# Shaping a minibinder for an IPExxxVDY family protein

The target is an IPExxxVDY family protein from a Flavobacteriales bacterium.

Target sequence: MYTLPLKKYKSLQLEADIELDIITIHAQIPPHFMAWCLDDTFSSIFVRQPELFSVSLPKDTESNHVEYYWNDVELSGQMWLIENKGDKGFLYAPKPRPDFWILMKNMEERVELENWIKKIQSISTVQTAYIFPKSKHGKLFWLKALSHL

The starting binder has 69 residues: MSEETKAAIRRFLEKNRDDDEATFELAQFAFHAGDGEALAYINEIVQAGDFSPQLKEEIAIVVERGRRR

Computed backbone of the complex, before any changes:
């Protein structure tokens, strides 16, 4: 049944863009420490999700990725921290590969992206961070599969 | 900090010696509770014990941050 989910997934991707702001992080640290660093820096409340984020990769391989989630109930904003490398592959395979994804929905009142990038880059265990350009969001086939959308 | 609490911390850390994430979570709970004595005790055990260098670094950072707040 992989053809039905993939076809439906691509159709949703073509019909409407999900309005997200996306940051990539390059850091050689475990996901639990990345989450703590972000929480300490930004007063976020990233909660490790009990189920892994599962995506279908090429060759009918299902890959499981660590996911943290924050629901800012006051603003109805949402934020995800997801590990790029899973047990079977990568969410984004082209090099240079990020280590983590931050995905943000309805966070405009709390998040100024240039300031966030500078603060993330100042974390001693982080190598660098970038805003992932909206023109490339279509390359992220897994965006429509995010939990809690 | 009570001897009962110290014993509970020691039992948890011994039970979870091979689980860096669980050990970090205990330190994180102490940090968020503002319990500097518990956090220092956890750090003492981890630094002296046979824990991964990555975990030792992570907990040292949490302890230093806890001292500043």
């Amino acid at each position: 049944m992989y053809t039905l989910p993939l076809k439906k997934y691509k159709s949703l991707q073509l019909e409407a863009d999900i309005e997200l702001d996306i940051i990539t992080i390059h850091a050689q640290i475990p996901p639990h420490f990345m989450a703590w660093c972000l929480d300490d820096t930004f007063s976020s409340i990233f909660v490790r999700q009990p189920e892994l984020f599962s995506v279908s990769l090429p060759k009918d391989t299902e890959s499981n990725h660590v996911e943290y989630y924050w629901n800012d109930v006051e603003l109805s904003g949402q934020m995800w921290l997801i590990e790029n490398k899973g047990d079977k592959g990568f969410l984004y395979a082209p090099k240079p590969r990020p280590d983590f994804w931050i995905l943000m929905k309805n966070m405009e009142e709390r998040v100024e992206l240039e300031n966030w990038i500078k603060k993330i880059q100042s974390i001693s265990t982080v190598q660098t961070a970038y805003i992932f350009p909206k023109s490339k969001h279509g390359k992220l086939f897994w965006l429509k599969a995010l939990s809690h959308l | 900090m009570s001897e009962e609490t110290k014993a509970a911390i020691r039992r948890f850390l011994e039970k979870n010696r091979d689980d860096d994430e669980a050990t970090f979570e205990l330190a994180q709970f102490a940090f968020h509770a503002g319990d500097g004595e518990a956090l220092a005790y956890i750090n003492e055990i981890v630094q002296a014990g046979d824990f991964s260098p990555q975990l030792k670094e992570e907990i040292a950072i949490v302890v230093e941050r806890g001292r500043r707040r």

The site centers on the target's helical residues H32, F33 and W36, whose rings offer broad surfaces to pack against. Around them lie a loop carrying Q28, I29 and P30, and the charged side chains of D40 and R48. The binder faces this patch with helices 2 and 4.

Each mutant is built from the best design so far, called the working design, and compared with it. All structures and effects on binding described here come from computation rather than experiment.

## Q54F

Problem: What happens when Q54F puts an aromatic ring in place of a polar side chain on binder helix 4?

Solution: The mutant underperforms the starting design by a wide margin in silico. Binder Q54 rests against target P30, but with phenylalanine the binder has no reliable predicted placement. Although aromatic rings often pair well with proline, this spot may need something slimmer or more polar.

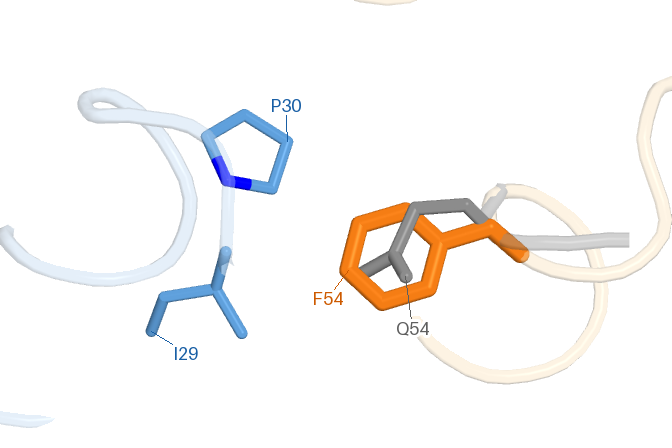
Q54F beside target I29 and P30, with the old side chain in gray, the new one in orange and target residues in blue. Dashes in these pictures mark polar contacts in a single prediction; the text counts only contacts that most of the models share.

## R65M

Problem: How does the binder fare when R65M keeps a long side chain on helix 4 but removes its charge?

Solution: In silico, it underperforms badly. Binder R65 lies against target W36 and forms a salt bridge with target D40. The mutant's binding mode is uncertain, but methionine cannot supply that charge pair, a likely reason for the drop.

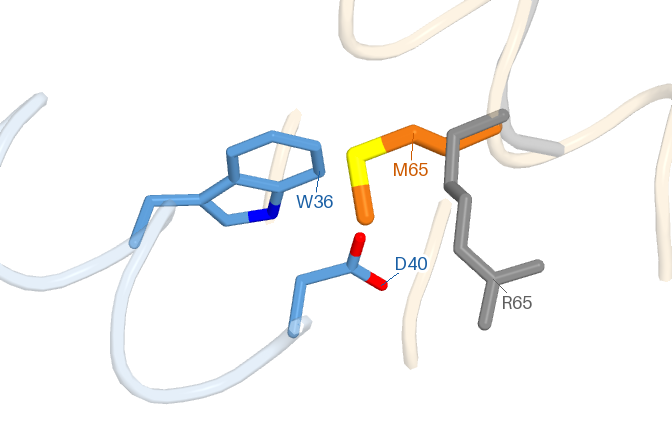
R65M laid onto the working design's pose, near target W36 and D40.

## F31L+Q54F

Problem: What comes of pairing F31L on binder helix 2 with Q54F on helix 4?

Solution: The pair greatly underperforms in silico. Binder F31 normally meets target W36, and binder Q54 meets target P30, while the mutant gives no trustworthy complex. Q54F is already costly alone, so the effect of the smaller leucine remains unknown.

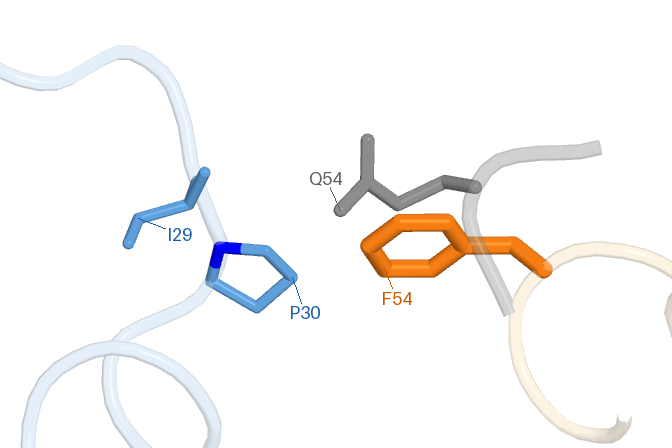
The Q54F substitution of this pair, with target I29 and P30.

## F24Y+I61T

Problem: F24Y+I61T adds a hydroxyl to each of the binder's target-facing helices. What is the effect?

Solution: This mutant also underperforms heavily in silico. Binder F24 nestles among target H32, F33 and W36, and binder I61 helps cover the latter two. The new contacts cannot be read with confidence. Burying hydroxyls without hydrogen-bond partners could be costly, though neither substitution can be singled out.

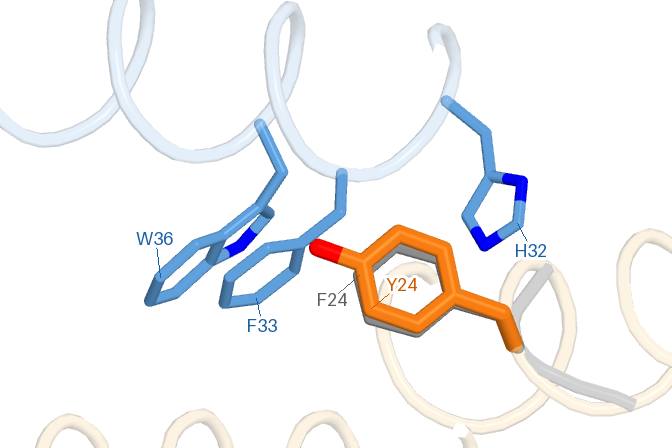
F24Y superimposed on the earlier pose, with target H32, F33 and W36.

## R65I

Problem: How does a branched hydrophobic residue, introduced by R65I, do on binder helix 4?

Solution: It underperforms the working design in silico, and its placement is unsettled. Isoleucine lacks both the reach and the charge that let arginine span target W36 and D40. As with methionine, hydrophobicity alone seems insufficient.

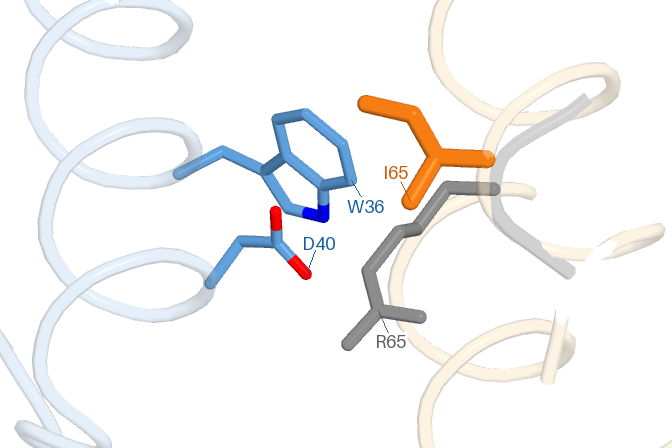
R65I next to target W36 and D40.

## F31M

Problem: What if F31M swaps a rigid ring on binder helix 2 for a flexible chain?

Solution: The mutant underperforms sharply in silico. Phenylalanine's contact with target W36 gives way to an uncertain binding mode. A flat ring may fit against tryptophan better than methionine, which must give up more freedom to settle there.

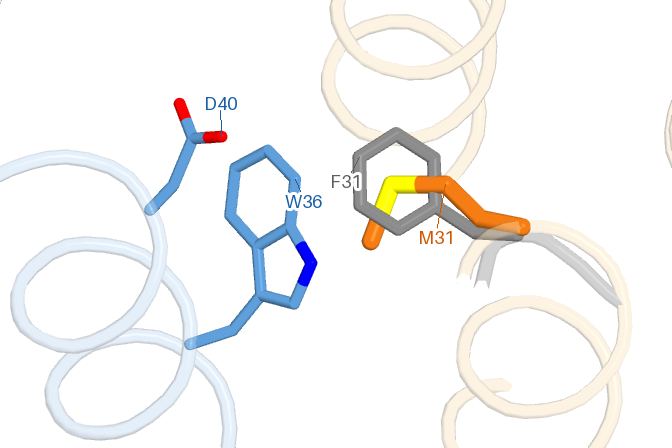
F31M overlaid on the working design's pose, beside target W36 and D40.

## E58H

Problem: E58H replaces an acid on binder helix 4 with a small polar ring. How does it compare?

Solution: It outperforms the starting design in silico and becomes the working design. Glutamate touches target P30, H32 and F33 and hydrogen-bonds to H32. Histidine gives up H32, keeps P30 and F33, and reaches target I29. Meanwhile, binder Q54 leaves P30 and hydrogen-bonds to the backbone of target Q28. The closer fit along this loop plausibly outweighs the lost bond.

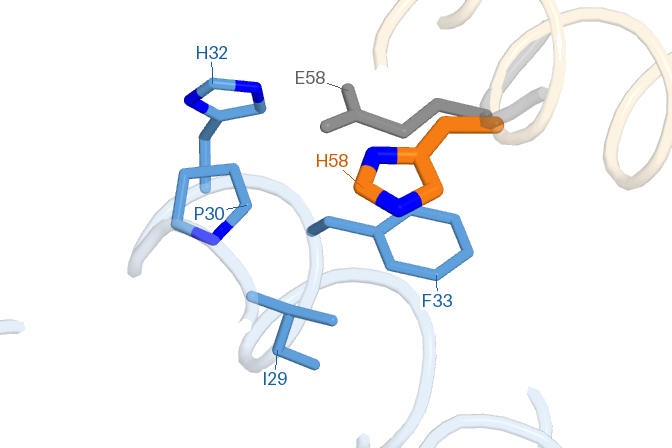
E58H among target I29, P30, H32 and F33.

## D20F

Problem: What does D20F, from a small acid to a large hydrophobe, do on binder helix 2?

Solution: In silico, the mutant severely underperforms the new working design. Binder D20 only grazes target H32, yet with phenylalanine no dependable complex emerges. So faint a contact does not explain the loss.

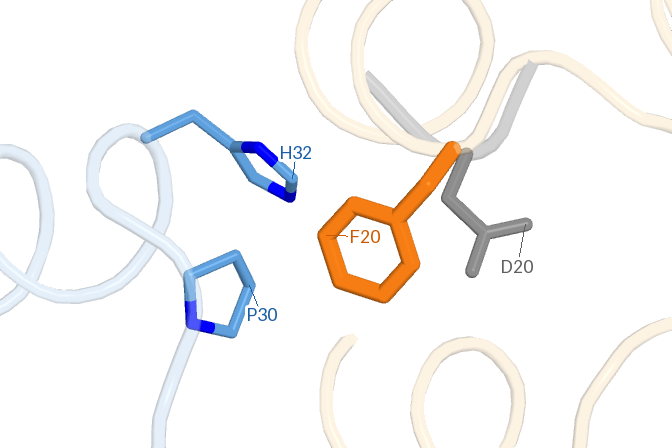
D20F placed on the earlier pose, near target P30 and H32.

## F31R

Problem: How does the binder respond when F31R brings a positive charge to helix 2?

Solution: It underperforms by a large margin in silico. Phenylalanine leans on target W36, whereas arginine finds no lasting partner on the target. Arginine can stack on tryptophan in principle, but this result and F31M together suggest a preference for the aromatic ring.

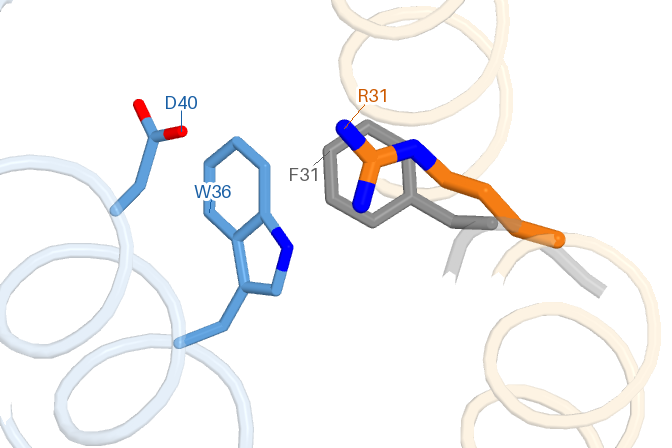
F31R with target W36 and D40.

## F24N

Problem: What follows when F24N puts a small amide on binder helix 2?

Solution: The mutant strongly underperforms in silico and cannot be positioned reliably. Asparagine is probably too short and polar to replace the ring that contacts target H32, F33 and W36. Unlike the earlier double mutant, this one isolates the importance of binder F24.

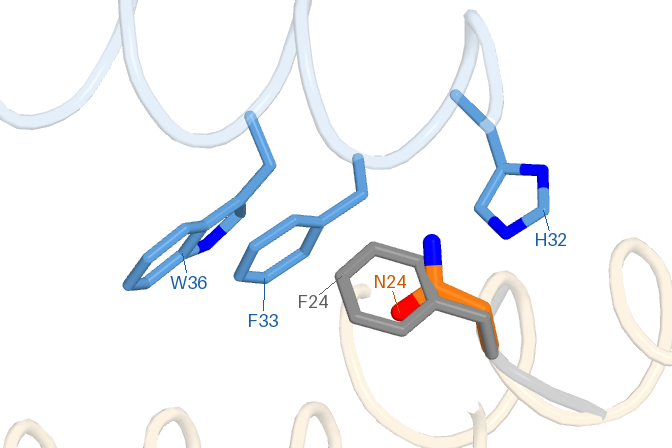
F24N mapped onto the working design's pose, with target H32, F33 and W36.

## H58V

Problem: H58V trades the histidine on binder helix 4 for a compact hydrophobe. What changes?

Solution: Valine underperforms histidine by a long way in silico. It retains target F33 but loses I29 and P30. Binder Q54 drops its hydrogen bond to the backbone of target Q28 and returns to P30, and binder I61 loses target W36. Position 58 appears to influence how the whole helix sits.

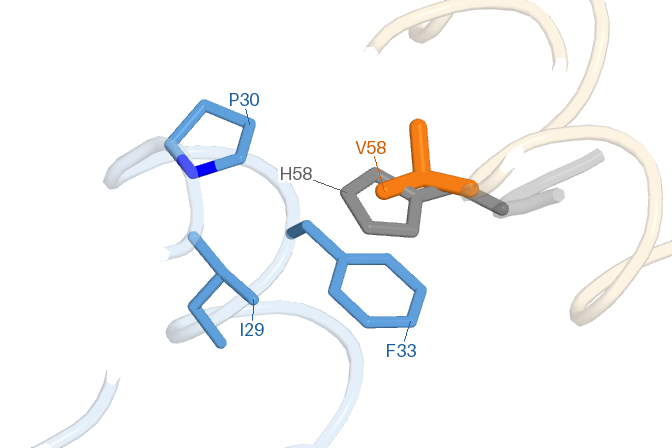
H58V alongside target I29, P30 and F33.

## G66Y

Problem: What happens when G66Y installs a bulky side chain near the end of binder helix 4?

Solution: The mutant outperforms the working design in silico, and Y66 is carried forward with H58. Neither glycine nor tyrosine makes persistent contact with the target, so the contacts leave the gain unexplained. One possibility is that replacing flexible glycine steadies the helix beside binder R65.

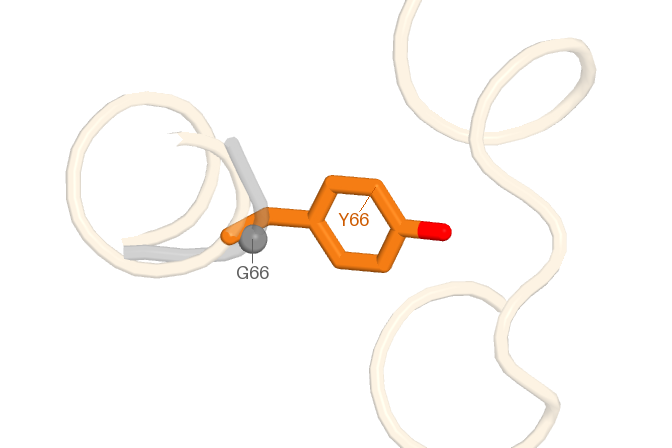
G66Y, with no target residue near enough to show.

## I61Y

Problem: How does I61Y, which gives binder helix 4 a larger, aromatic side chain, fare?

Solution: It underperforms in silico. Tyrosine meets target F33 and W36 just as isoleucine does, so the contact partners do not account for the difference. Its bulk or hydroxyl may fit less comfortably against those rings.

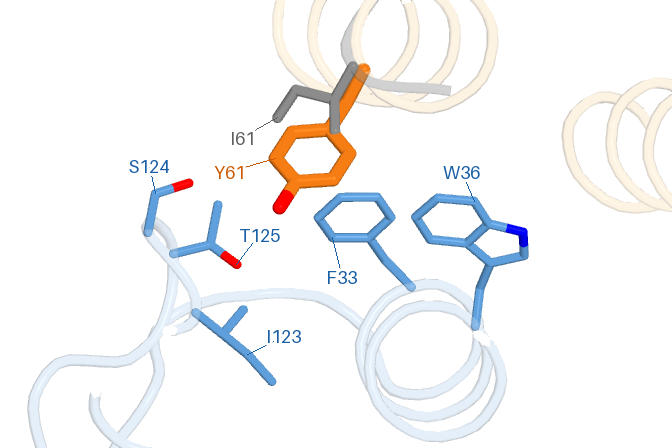
I61Y with target F33, W36, I123, S124 and T125.

## R65N

Problem: What does a short, neutral, polar residue do when R65N places it on binder helix 4?

Solution: In silico, the mutant underperforms substantially. Asparagine still touches target W36, but a hydrogen bond replaces the salt bridge to target D40. Together with the methionine and isoleucine results, this suggests that arginine's combination of length and positive charge matters.

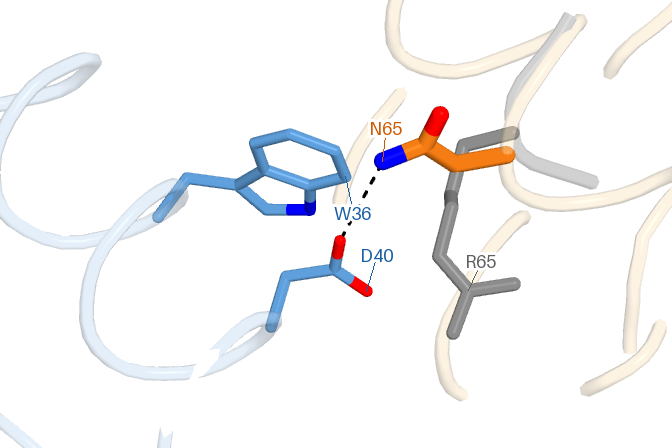
R65N beside target W36 and D40.

## V62F

Problem: V62F enlarges a hydrophobic side chain on binder helix 4. What is the result?

Solution: Phenylalanine greatly underperforms valine in silico. Binder V62 sits against target W36, and the mutant has no well-defined docking arrangement. The larger ring may crowd the tryptophan or disturb the binder's own packing.

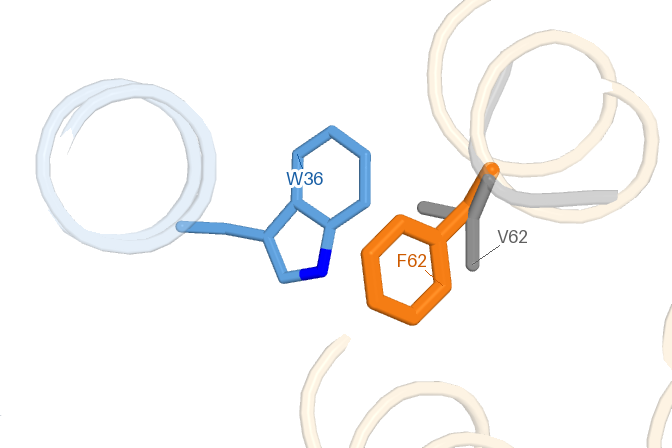
V62F laid over the earlier pose, next to target W36.

## Q28A

Problem: What if Q28A trims the binder's own Q28, on helix 2, to a methyl group?

Solution: The mutant outperforms in silico and takes over as the working design. Glutamine lies against target W36, while alanine only brushes it. Alanine favors helices, and removing a polar amide from beside the tryptophan may also help, so a contact is not necessarily worth keeping.

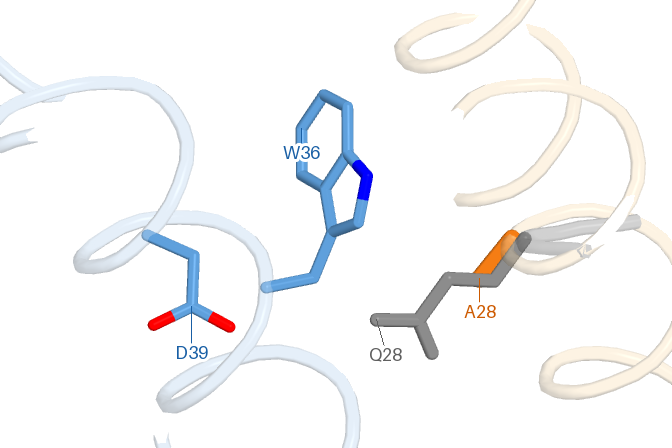
Binder Q28A near target W36 and D39.

## F29Q+Y41E

Problem: How does the binder fare when F29Q+Y41E replaces aromatic residues on helices 2 and 3 with an amide and an acid?

Solution: Together the substitutions outperform the working design in silico, and both are kept. Neither position engages the target consistently, before or after. The benefit may come indirectly, through the binder's fold or charge, and cannot be assigned to either substitution alone.

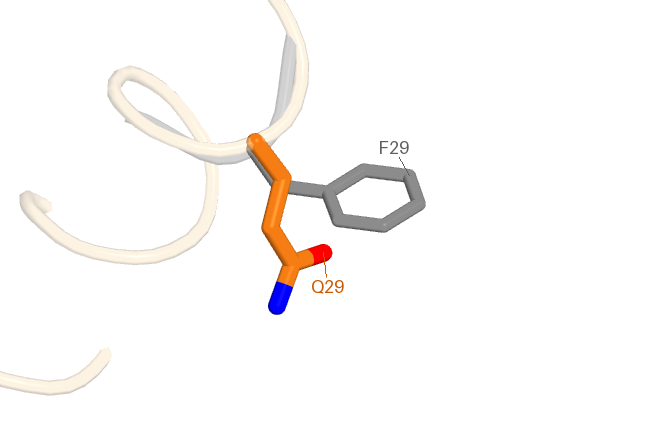
The F29Q substitution, with no target residue close enough to draw.

## E21I

Problem: What is the effect of E21I, an exchange of acid for hydrophobe on binder helix 2?

Solution: Isoleucine underperforms glutamate in silico, so E21 stays. The new side chain touches target H32 and R48 but cannot preserve glutamate's salt bridge to R48. Binder Q54 also loses its bond to the backbone of target Q28, and binder H58 loses target I29. The charge pair may help align the wider interface.

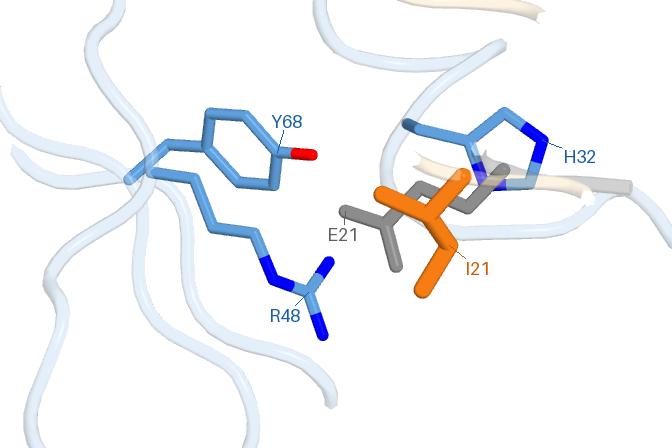
E21I with target H32, R48 and Y68.

## The resulting design

The best design carries Q28A+F29Q+Y41E+E58H+G66Y. It far outperforms the starting design in silico, and its interface is predicted with confidence.

Final sequence: MSEETKAAIRRFLEKNRDDDEATFELAAQAFHAGDGEALAEINEIVQAGDFSPQLKEHIAIVVERYRRR

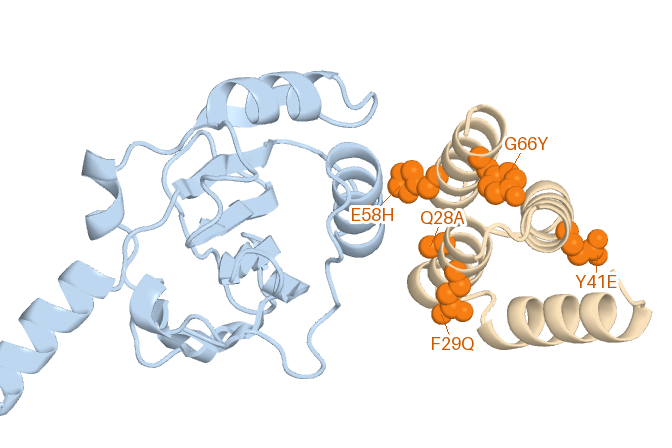
The whole final complex, with the target in pale blue, the binder in pale orange and side chains that differ from the start as orange spheres.

## What this target wants from a binder

The predictions favor well-sized hydrophobic side chains over the target's aromatic patch. On binder helix 2, F24 covers target H32, F33 and W36, and F31 adds a ring against W36. On helix 4, the branched I61 and V62 meet target F33 and W36, respectively, in the final model.

Around that center, they favor specific polar partners: binder E21 for target R48, binder R65 for target D40, and binder Q54 for the backbone of target Q28. Histidine is the best residue tried at binder position 58, where it meets target I29, P30 and F33. Alanine is preferred at binder position 28, and Y66 and the Q29/E41 pair help without steady target contact.

The predictions argue against removing either salt bridge, replacing binder F24 or F31 with polar or flexible side chains, shrinking H58 to valine, or introducing large aromatic rings at binder positions 20, 54, 61 and 62.